# Fitting a minibinder to a winged helix-turn-helix regulator

The binder covers a largely helical surface of a winged helix-turn-helix transcriptional regulator from Planctomycetota. The patch is rich in hydrophobic side chains, with charged ones alongside.

Target sequence: MTQVSKQPRRPMSPKQALTRRRPVDGLLDADLFKALGDRTRLRLVACLVKCARACTVSEIAECCSVDFSVVSRHLQLLERSGVLESNRTGRTVSYRVRGDELAAIFTGLAEAMSACGGCCGTRDSSAQPGKACC

Starting minibinder, 85 residues: DDDDDDDKKSFFVFLWFLAFGKLVKLYKKNGGKLTKEEALKILEPASKAKGNPEDADELAEEIVSAGEKDFPKIAFAAMLEKLAQ

Structure prediction before any mutation:
Amino acid sequence: MTQVSKQPRRPMSPKQALTRRRPVDGLLDADLFKALGDRTRLRLVACLVKCARACTVSEIAECCSVDFSVVSRHLQLLERSGVLESNRTGRTVSYRVRGDELAAIFTGLAEAMSACGGCCGTRDSSAQPGKACC
Amino acid sequence: DDDDDDDKKSFFVFLWFLAFGKLVKLYKKNGGKLTKEEALKILEPASKAKGNPEDADELAEEIVSAGEKDFPKIAFAAMLEKLAQ
């Protein structure tokens, strides 16, 4: 009577979609932007940019006038999000801003948001000059 | 409604540093130069979205007048400090 056919089921769940890796997923990491969405964390990063070297937790806490235990927790979060890099020398942990990597991330984001950006001129060895490389 | 402040902050942080990425890209494309007018065009939308449109002019002037070889570092620091205020 009715010729309704069952649609093939999609095996992908919302959880499965969230765990799939895509090239753009590394550029649009929400944890990075959430880490920079706190006034205290922004001040800590600004202090570290001015420091221009790896600084210990004590040095950062003194520079920014923020309690040591609070600073340590924020710095760990900033490291996990990719803003800071830690170095361990003996028992001392120091942090530095990953300035060059962050600049590359944000410029790569700007390129990805542009139409056709990011794939021009590198697809095949026969790439043509001009537009529409992908 | 007023309680989604974290998501709103993340969106403004995204727009803010997207503008930073555009500044660095344009600076490199121009061979190491950026005019105040060019910087303003990139910074104005993010500053308006943040609610402080005058920040774009101040930031553009500060970044362009510094004119250092380490433009990405200088622009990053200036934009961090403005956002932290």

At the start, binder helix 1 lies against target F33, L36 and the stretch from A103 to M113. Binder helix 4 covers target residues from L42 to K50 and also reaches L102 and F106.

All structures and outcomes here come from comparing computed predictions, and none is measured. Each mutant is built on and compared with the parent, meaning the best design so far.

## Mutant 1

Can you tell me whether D1G+K25L improves or worsens predicted binding?

Prediction: It improves it greatly, and this mutant becomes the parent.

Binder K25 rests only against target E111, whereas L25 also covers T107 and A110. Leucine plausibly suits the methyl groups of this threonine and alanine. Binder A77 also gains contact with target V49. Position 1 has no lasting target contact before or after, so K25L is the likelier cause, though it is not tested alone.

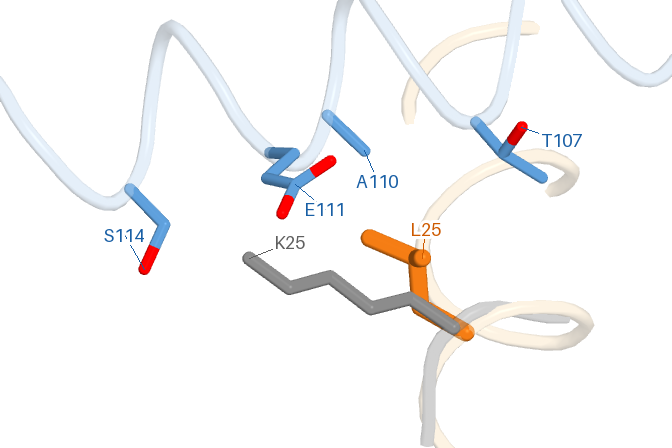
K25L beside target T107, A110 and E111, with the old side chain gray, the new one orange and target residues blue. In every panel, a dashed line is a polar contact in that particular model; the text goes by what most predictions agree on, which may be fewer bonds.

## Mutant 2

In which direction does K9N+L25K+I63L+Q85S push modelled binding?

Prediction: Sharply downward. The parent stays.

With lysine restored, binder position 25 gives up target T107 and A110, which supports the idea that covering them matters. The binder gains a hydrogen bond from N9 to the backbone of target G37, and packing between E81 and target K50, apparently without compensating. Binder position 63 stays off the interface, and position 85 keeps its backbone hydrogen bond to target R39.

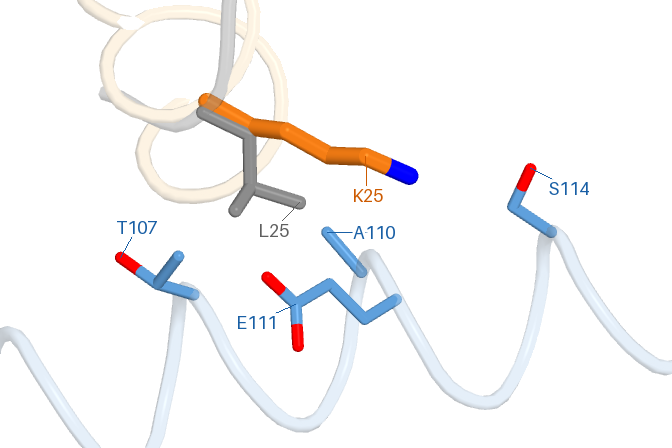
L25K with target T107, A110 and E111.

## Mutant 3

Is F20Y+G21I expected to damage binding?

Prediction: It is, severely, so neither substitution is kept.

In the parent, binder F20 lies against target F106, and G21 just grazes F106, T107 and A110. The mutant cannot be placed reliably on the target, leaving no new contacts to read. Glycine has no side chain, so one inference is that isoleucine crowds a spot where the helices approach closely.

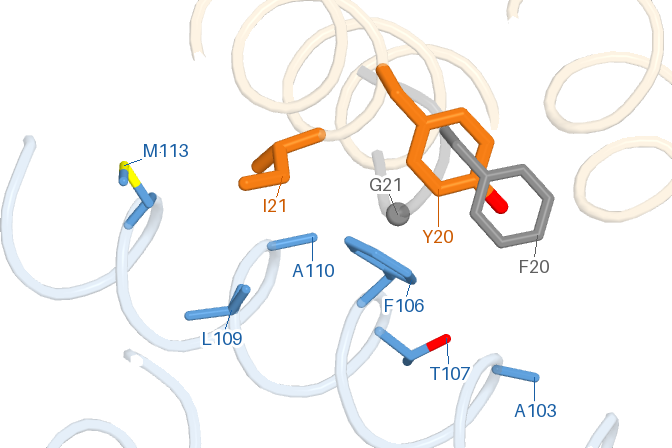
F20Y+G21I with target F106, T107 and A110.

## Mutant 4

Does L18P+L25Y+E81D+L83M strengthen predicted binding?

Prediction: No, binding gets far weaker, and the parent is retained.

The parent's L18 touches target L109, A110 and M113, with its L25 covering the adjoining patch. Its E81 forms a salt bridge with target K50, and its L83 meets target L42. No dependable complex emerges for the mutant. Proline within helix 1 is a natural suspect because it cannot donate a helical hydrogen bond, but any of the substitutions could contribute.

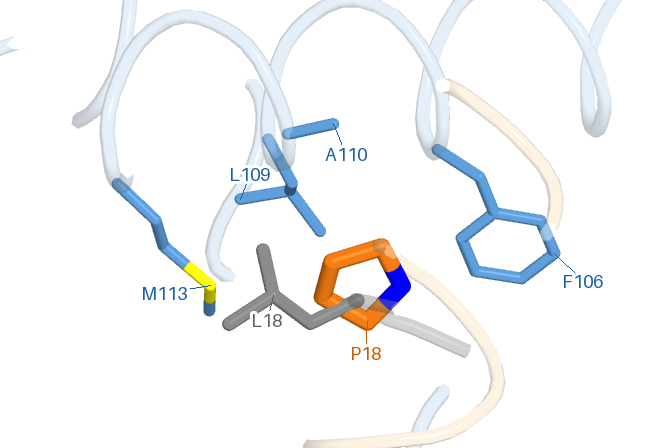
L18P with target L109, A110 and M113.

## Mutant 5

What impact does F14T+F20V+L25N+F76W have on computed binding strength?

Prediction: It falls steeply, and the mutant is discarded.

The parent's phenylalanines cover hydrophobic target surface: F14 meets F33 and L109, F20 meets F106, and F76 meets V49, L102 and F106. The mutant shrinks the first two, enlarges the third and makes position 25 polar. Disrupted packing is a reasonable guess, but there is no trustworthy bound arrangement to check it against.

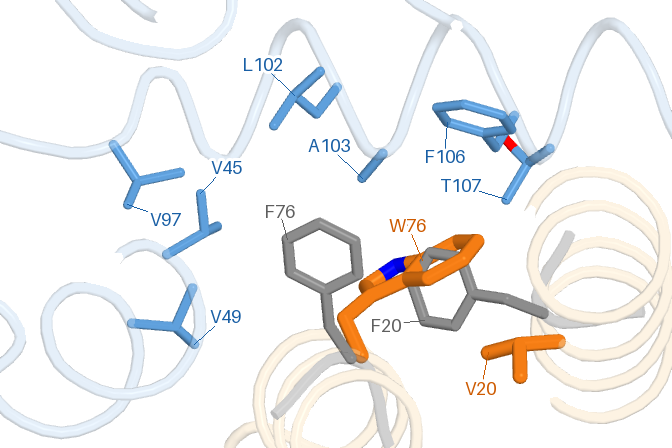
F20V+F76W with target V49, L102 and F106.

## Mutant 6

If we swap in L25V+L83F+A84Q, is the binder expected to hold on any differently?

Prediction: Yes, it loses much of its hold. The parent stands.

The shorter binder V25 misses target A110, although binder K22 now reaches it. Binder F83 still meets target L42. Binder A84 sits against L42 and hydrogen-bonds through its backbone to target R39, while Q84 trades both for contact with target R43. Binder K73 also leaves target V49, while E81 gains packing with target K50. Extra bulk may unsettle the end of helix 4.

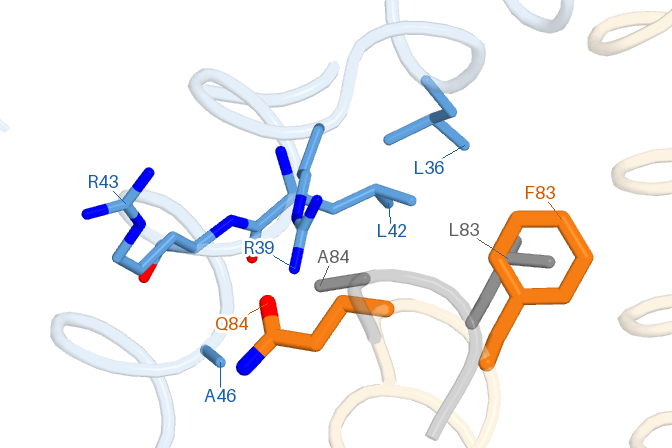
L83F+A84Q with target R39, L42 and R43.

## Mutant 7

Does V13Y+G21L+A84E improve or worsen modelled binding?

Prediction: It worsens it greatly, so the parent is unchanged.

Every substitution adds bulk: at binder V13 against target F33 and L36, at G21 near target F106, and at A84 against target L42, where it also adds charge. Crowding would fit the earlier results at positions 21 and 84, but the mutant's placement is too uncertain to locate a cause.

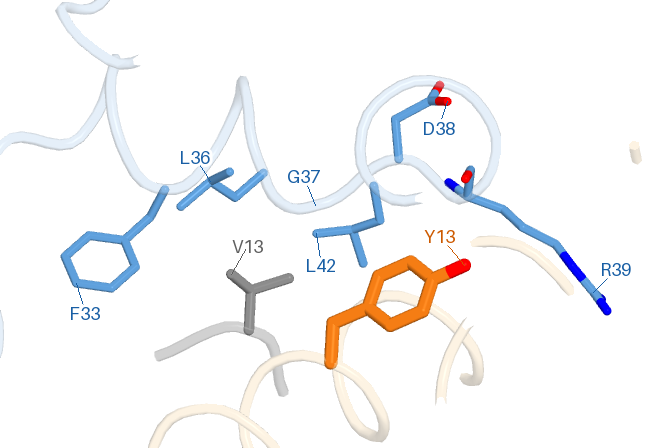
V13Y with target F33, L36 and G37.

## Mutant 8

Which way does V13A+F17M+K73R move predicted binding?

Prediction: Upward. All three substitutions pass into the new parent.

Binder A13 keeps target L36 but releases F33. Binder M17 picks up F33 while retaining the phenylalanine's contacts with L36 and F106, so a flexible methionine may fit well beside a smaller neighbour. On helix 4, R73 keeps the lysine's contact with target V49, adds a hydrogen bond to its backbone and reaches target A52. Either site could supply the gain.

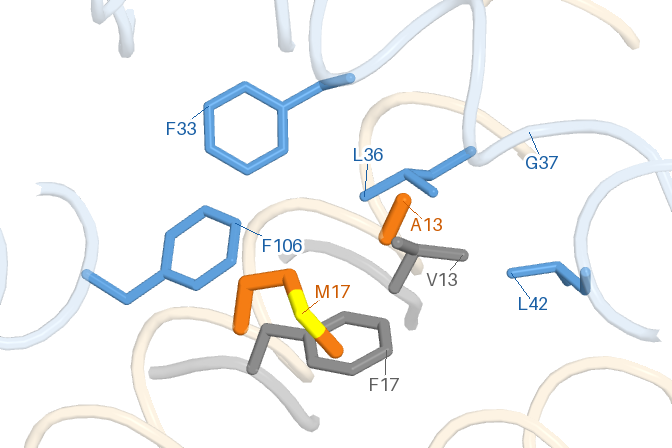
V13A+F17M with target F33, L36 and F106.

## Mutant 9

Does M17I+L25N+R73W damage computed binding?

Prediction: It does; binding suffers badly, and the parent stays.

Binder I17 touches the same target residues as methionine. N25 hydrogen-bonds to the backbone of target T107 but loses A110. W73 still meets target V49, yet forfeits the hydrogen bond and exchanges A52 for G99. Binder F76 also loses target L102. The new polar bond seems insufficient to offset these changes.

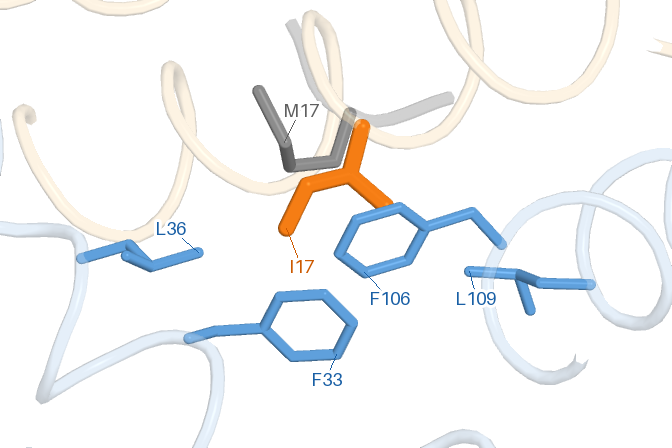
M17I with target F33, L36 and F106.

## Mutant 10

Is K9M+S10Q+F20Y+V24L expected to strengthen binding?

Prediction: Yes, it strengthens binding, and this mutant takes over as parent.

On the binder, M9 adds target R39 to the existing G37 contact, Q10 settles against target F33 and K34, which serine only brushes, and L24 reaches target A103 as well as T107. Binder D5 gains a salt bridge with R39, and E81 gains packing with target K50. Broader coverage may explain the improvement.

Binder Y20 stays on target F106. Tyrosine is tolerated here, which points toward G21I as the trouble in mutant 3.

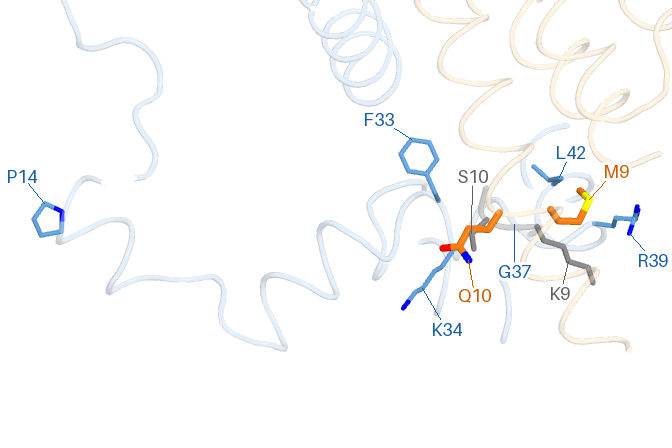
K9M+S10Q with target F33, K34, G37 and R39.

## Mutant 11

How does M9T+Q10Y+M17I affect predicted binding strength?

Prediction: It decreases sharply, and nothing is carried forward.

Binder T9 no longer reaches target R39, which also loses its salt bridge with binder D5 and its hydrogen bond with the A84 backbone. Binder Y10 and I17 keep their predecessors' partners. The release of R39 is a plausible cause, though isoleucine, branched near the backbone, may also fit less well than methionine.

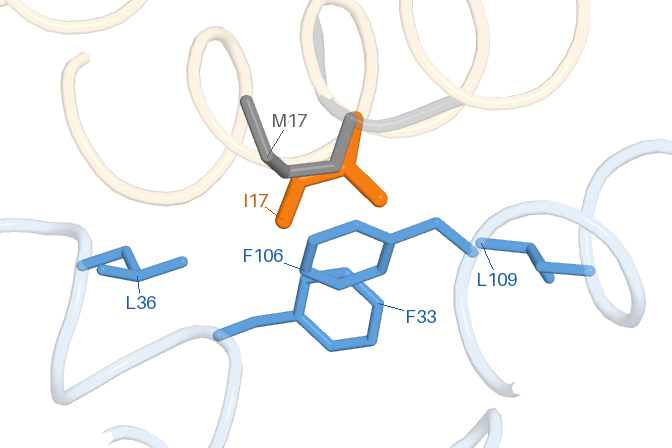
M17I with target F33, L36, F106 and L109.

## Mutant 12

With A13Q+M17P swapped in, does the modelled grip change?

Prediction: Yes, it loosens greatly. The parent is kept.

Binder Q13 hydrogen-bonds to the backbone of target F33 and G37, but neither it nor P17 touches target L36. The binder also loses the D5 salt bridge to target R39, along with Q10 and E81 packing against target K34 and K50, respectively. Lost hydrophobic contact and proline strain in the helix probably outweigh the new bonds.

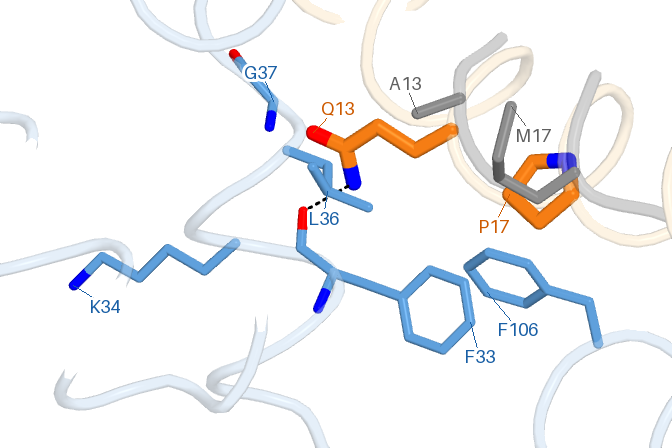
A13Q+M17P with target F33, L36, G37 and F106.

## Mutant 13

Can you tell me whether G21H+L25N+F76Q helps or harms predicted binding?

Prediction: It harms it severely, so the parent remains.

The mutant has no reliable position on the target, so its contacts offer no explanation. Histidine may crowd the close approach at binder G21, while polar amides replace the hydrophobic side chains that cover target A110 from position 25 and V49, L102 and F106 from position 76.

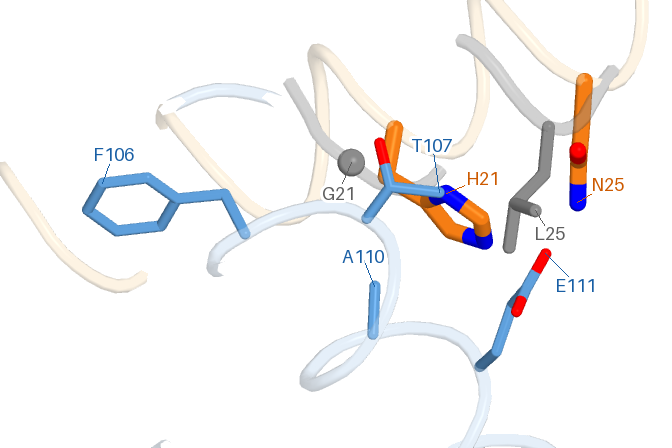
G21H+L25N with target F106, T107, A110 and E111.

## Mutant 14

In which direction does D4H+L25I+L34I+F76L push computed binding?

Prediction: Nowhere; it stays about level, and the parent is retained.

Binder I25 preserves contact with target T107, A110 and E111, consistent with a preference for a leucine-sized hydrophobic group. Binder L76 keeps target V49 but loses L102 and F106, and M17 loses target L36. The contacts do not explain why these losses cost so little. Binder positions 4 and 34 make no persistent target contact.

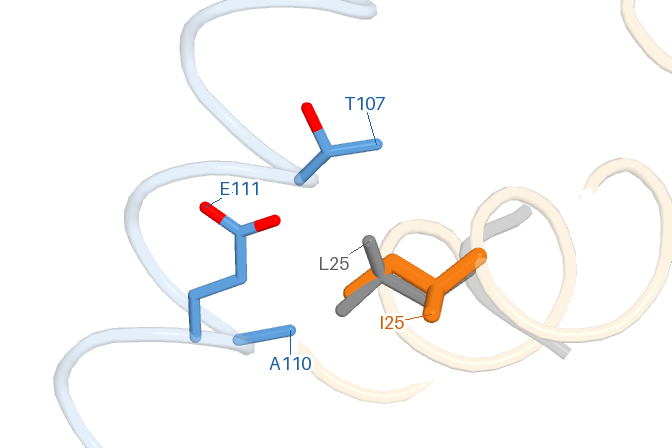
L25I with target T107, A110 and E111.

## Mutant 15

Is L18P+A84V predicted to damage binding?

Prediction: It is; binding suffers, and both substitutions are dropped.

Binder P18 keeps target L109 and M113 but loses A110. Nearby, binder F14 exchanges target L109 for M113, and A13 and M17 both leave target L36, suggesting that proline disturbs helix 1. Binder V84 preserves alanine's contacts and adds target R43, making it the less likely culprit.

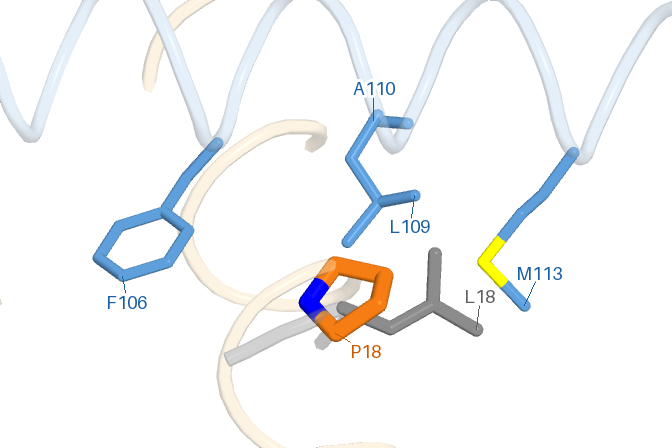
L18P with target L109, A110 and M113.

## Mutant 16

Does A13V+M17F+Y20F+L34I strengthen modelled binding?

Prediction: No, binding gets much weaker. The parent stays.

Binder positions 13, 17 and 20 revert to their starting residues without losing target partners, and V13 even regains target F33. Binder I34 remains off the interface. Elsewhere, binder M9 gains target L42, but R73 loses its hydrogen bond to target V49 and E81 its packing with target K50. Bulkier residues at 13 and 17 might shift how helix 4 sits, though the contacts only partly explain so large a drop.

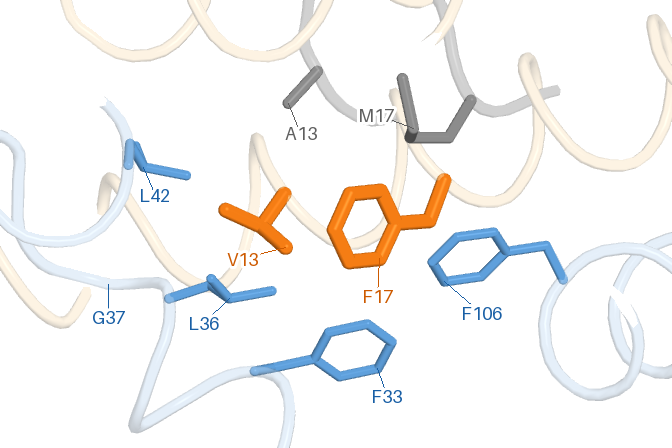
A13V+M17F with target F33, L36 and F106.

## The best design and what the target favors

Mutant 10 is the best design overall, with far better predicted binding than the start and a confidently modelled interface. It carries D1G+K9M+S10Q+V13A+F17M+F20Y+V24L+K25L+K73R.

Final sequence: GDDDDDDKMQFFAFLWMLAYGKLLLLYKKNGGKLTKEEALKILEPASKAKGNPEDADELAEEIVSAGEKDFPRIAFAAMLEKLAQ

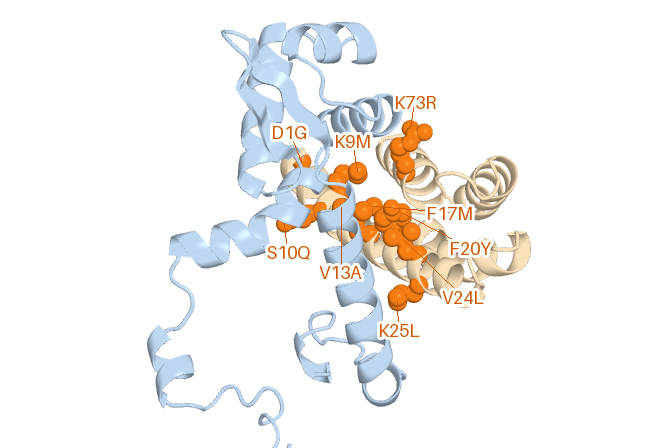
The final complex, with the target pale blue, the binder pale orange and side chains that differ from the start as orange spheres.

The predictions favor a hydrophobic face on binder helix 1. Small A13 and flexible M17 meet target L36, while binder F14, L18 and an aromatic residue at 20 extend the cover across target F33, F106, L109 and M113. Binder L24 and a leucine or isoleucine at 25 continue it around target T107 and A110. At the other end, binder D5 and M9 engage target R39, and Q10 lies along target F33 and K34.

On helix 4, the favored design bonds R73 to the backbone of target V49 and K50 and pairs acidic E81 with K50. Its nonpolar F76, A77, L80, L83 and A84 line the target helix from L42 to K50, and leucine appears tolerable at 76.

Because substitutions always come in groups, single-position preferences remain inferences. With that caution, the predictions argue against proline within helix 1, bulk at 13 or 21, lysine or asparagine at 25, long polar side chains at 84, and new hydrogen bonds that come at the expense of hydrophobic packing.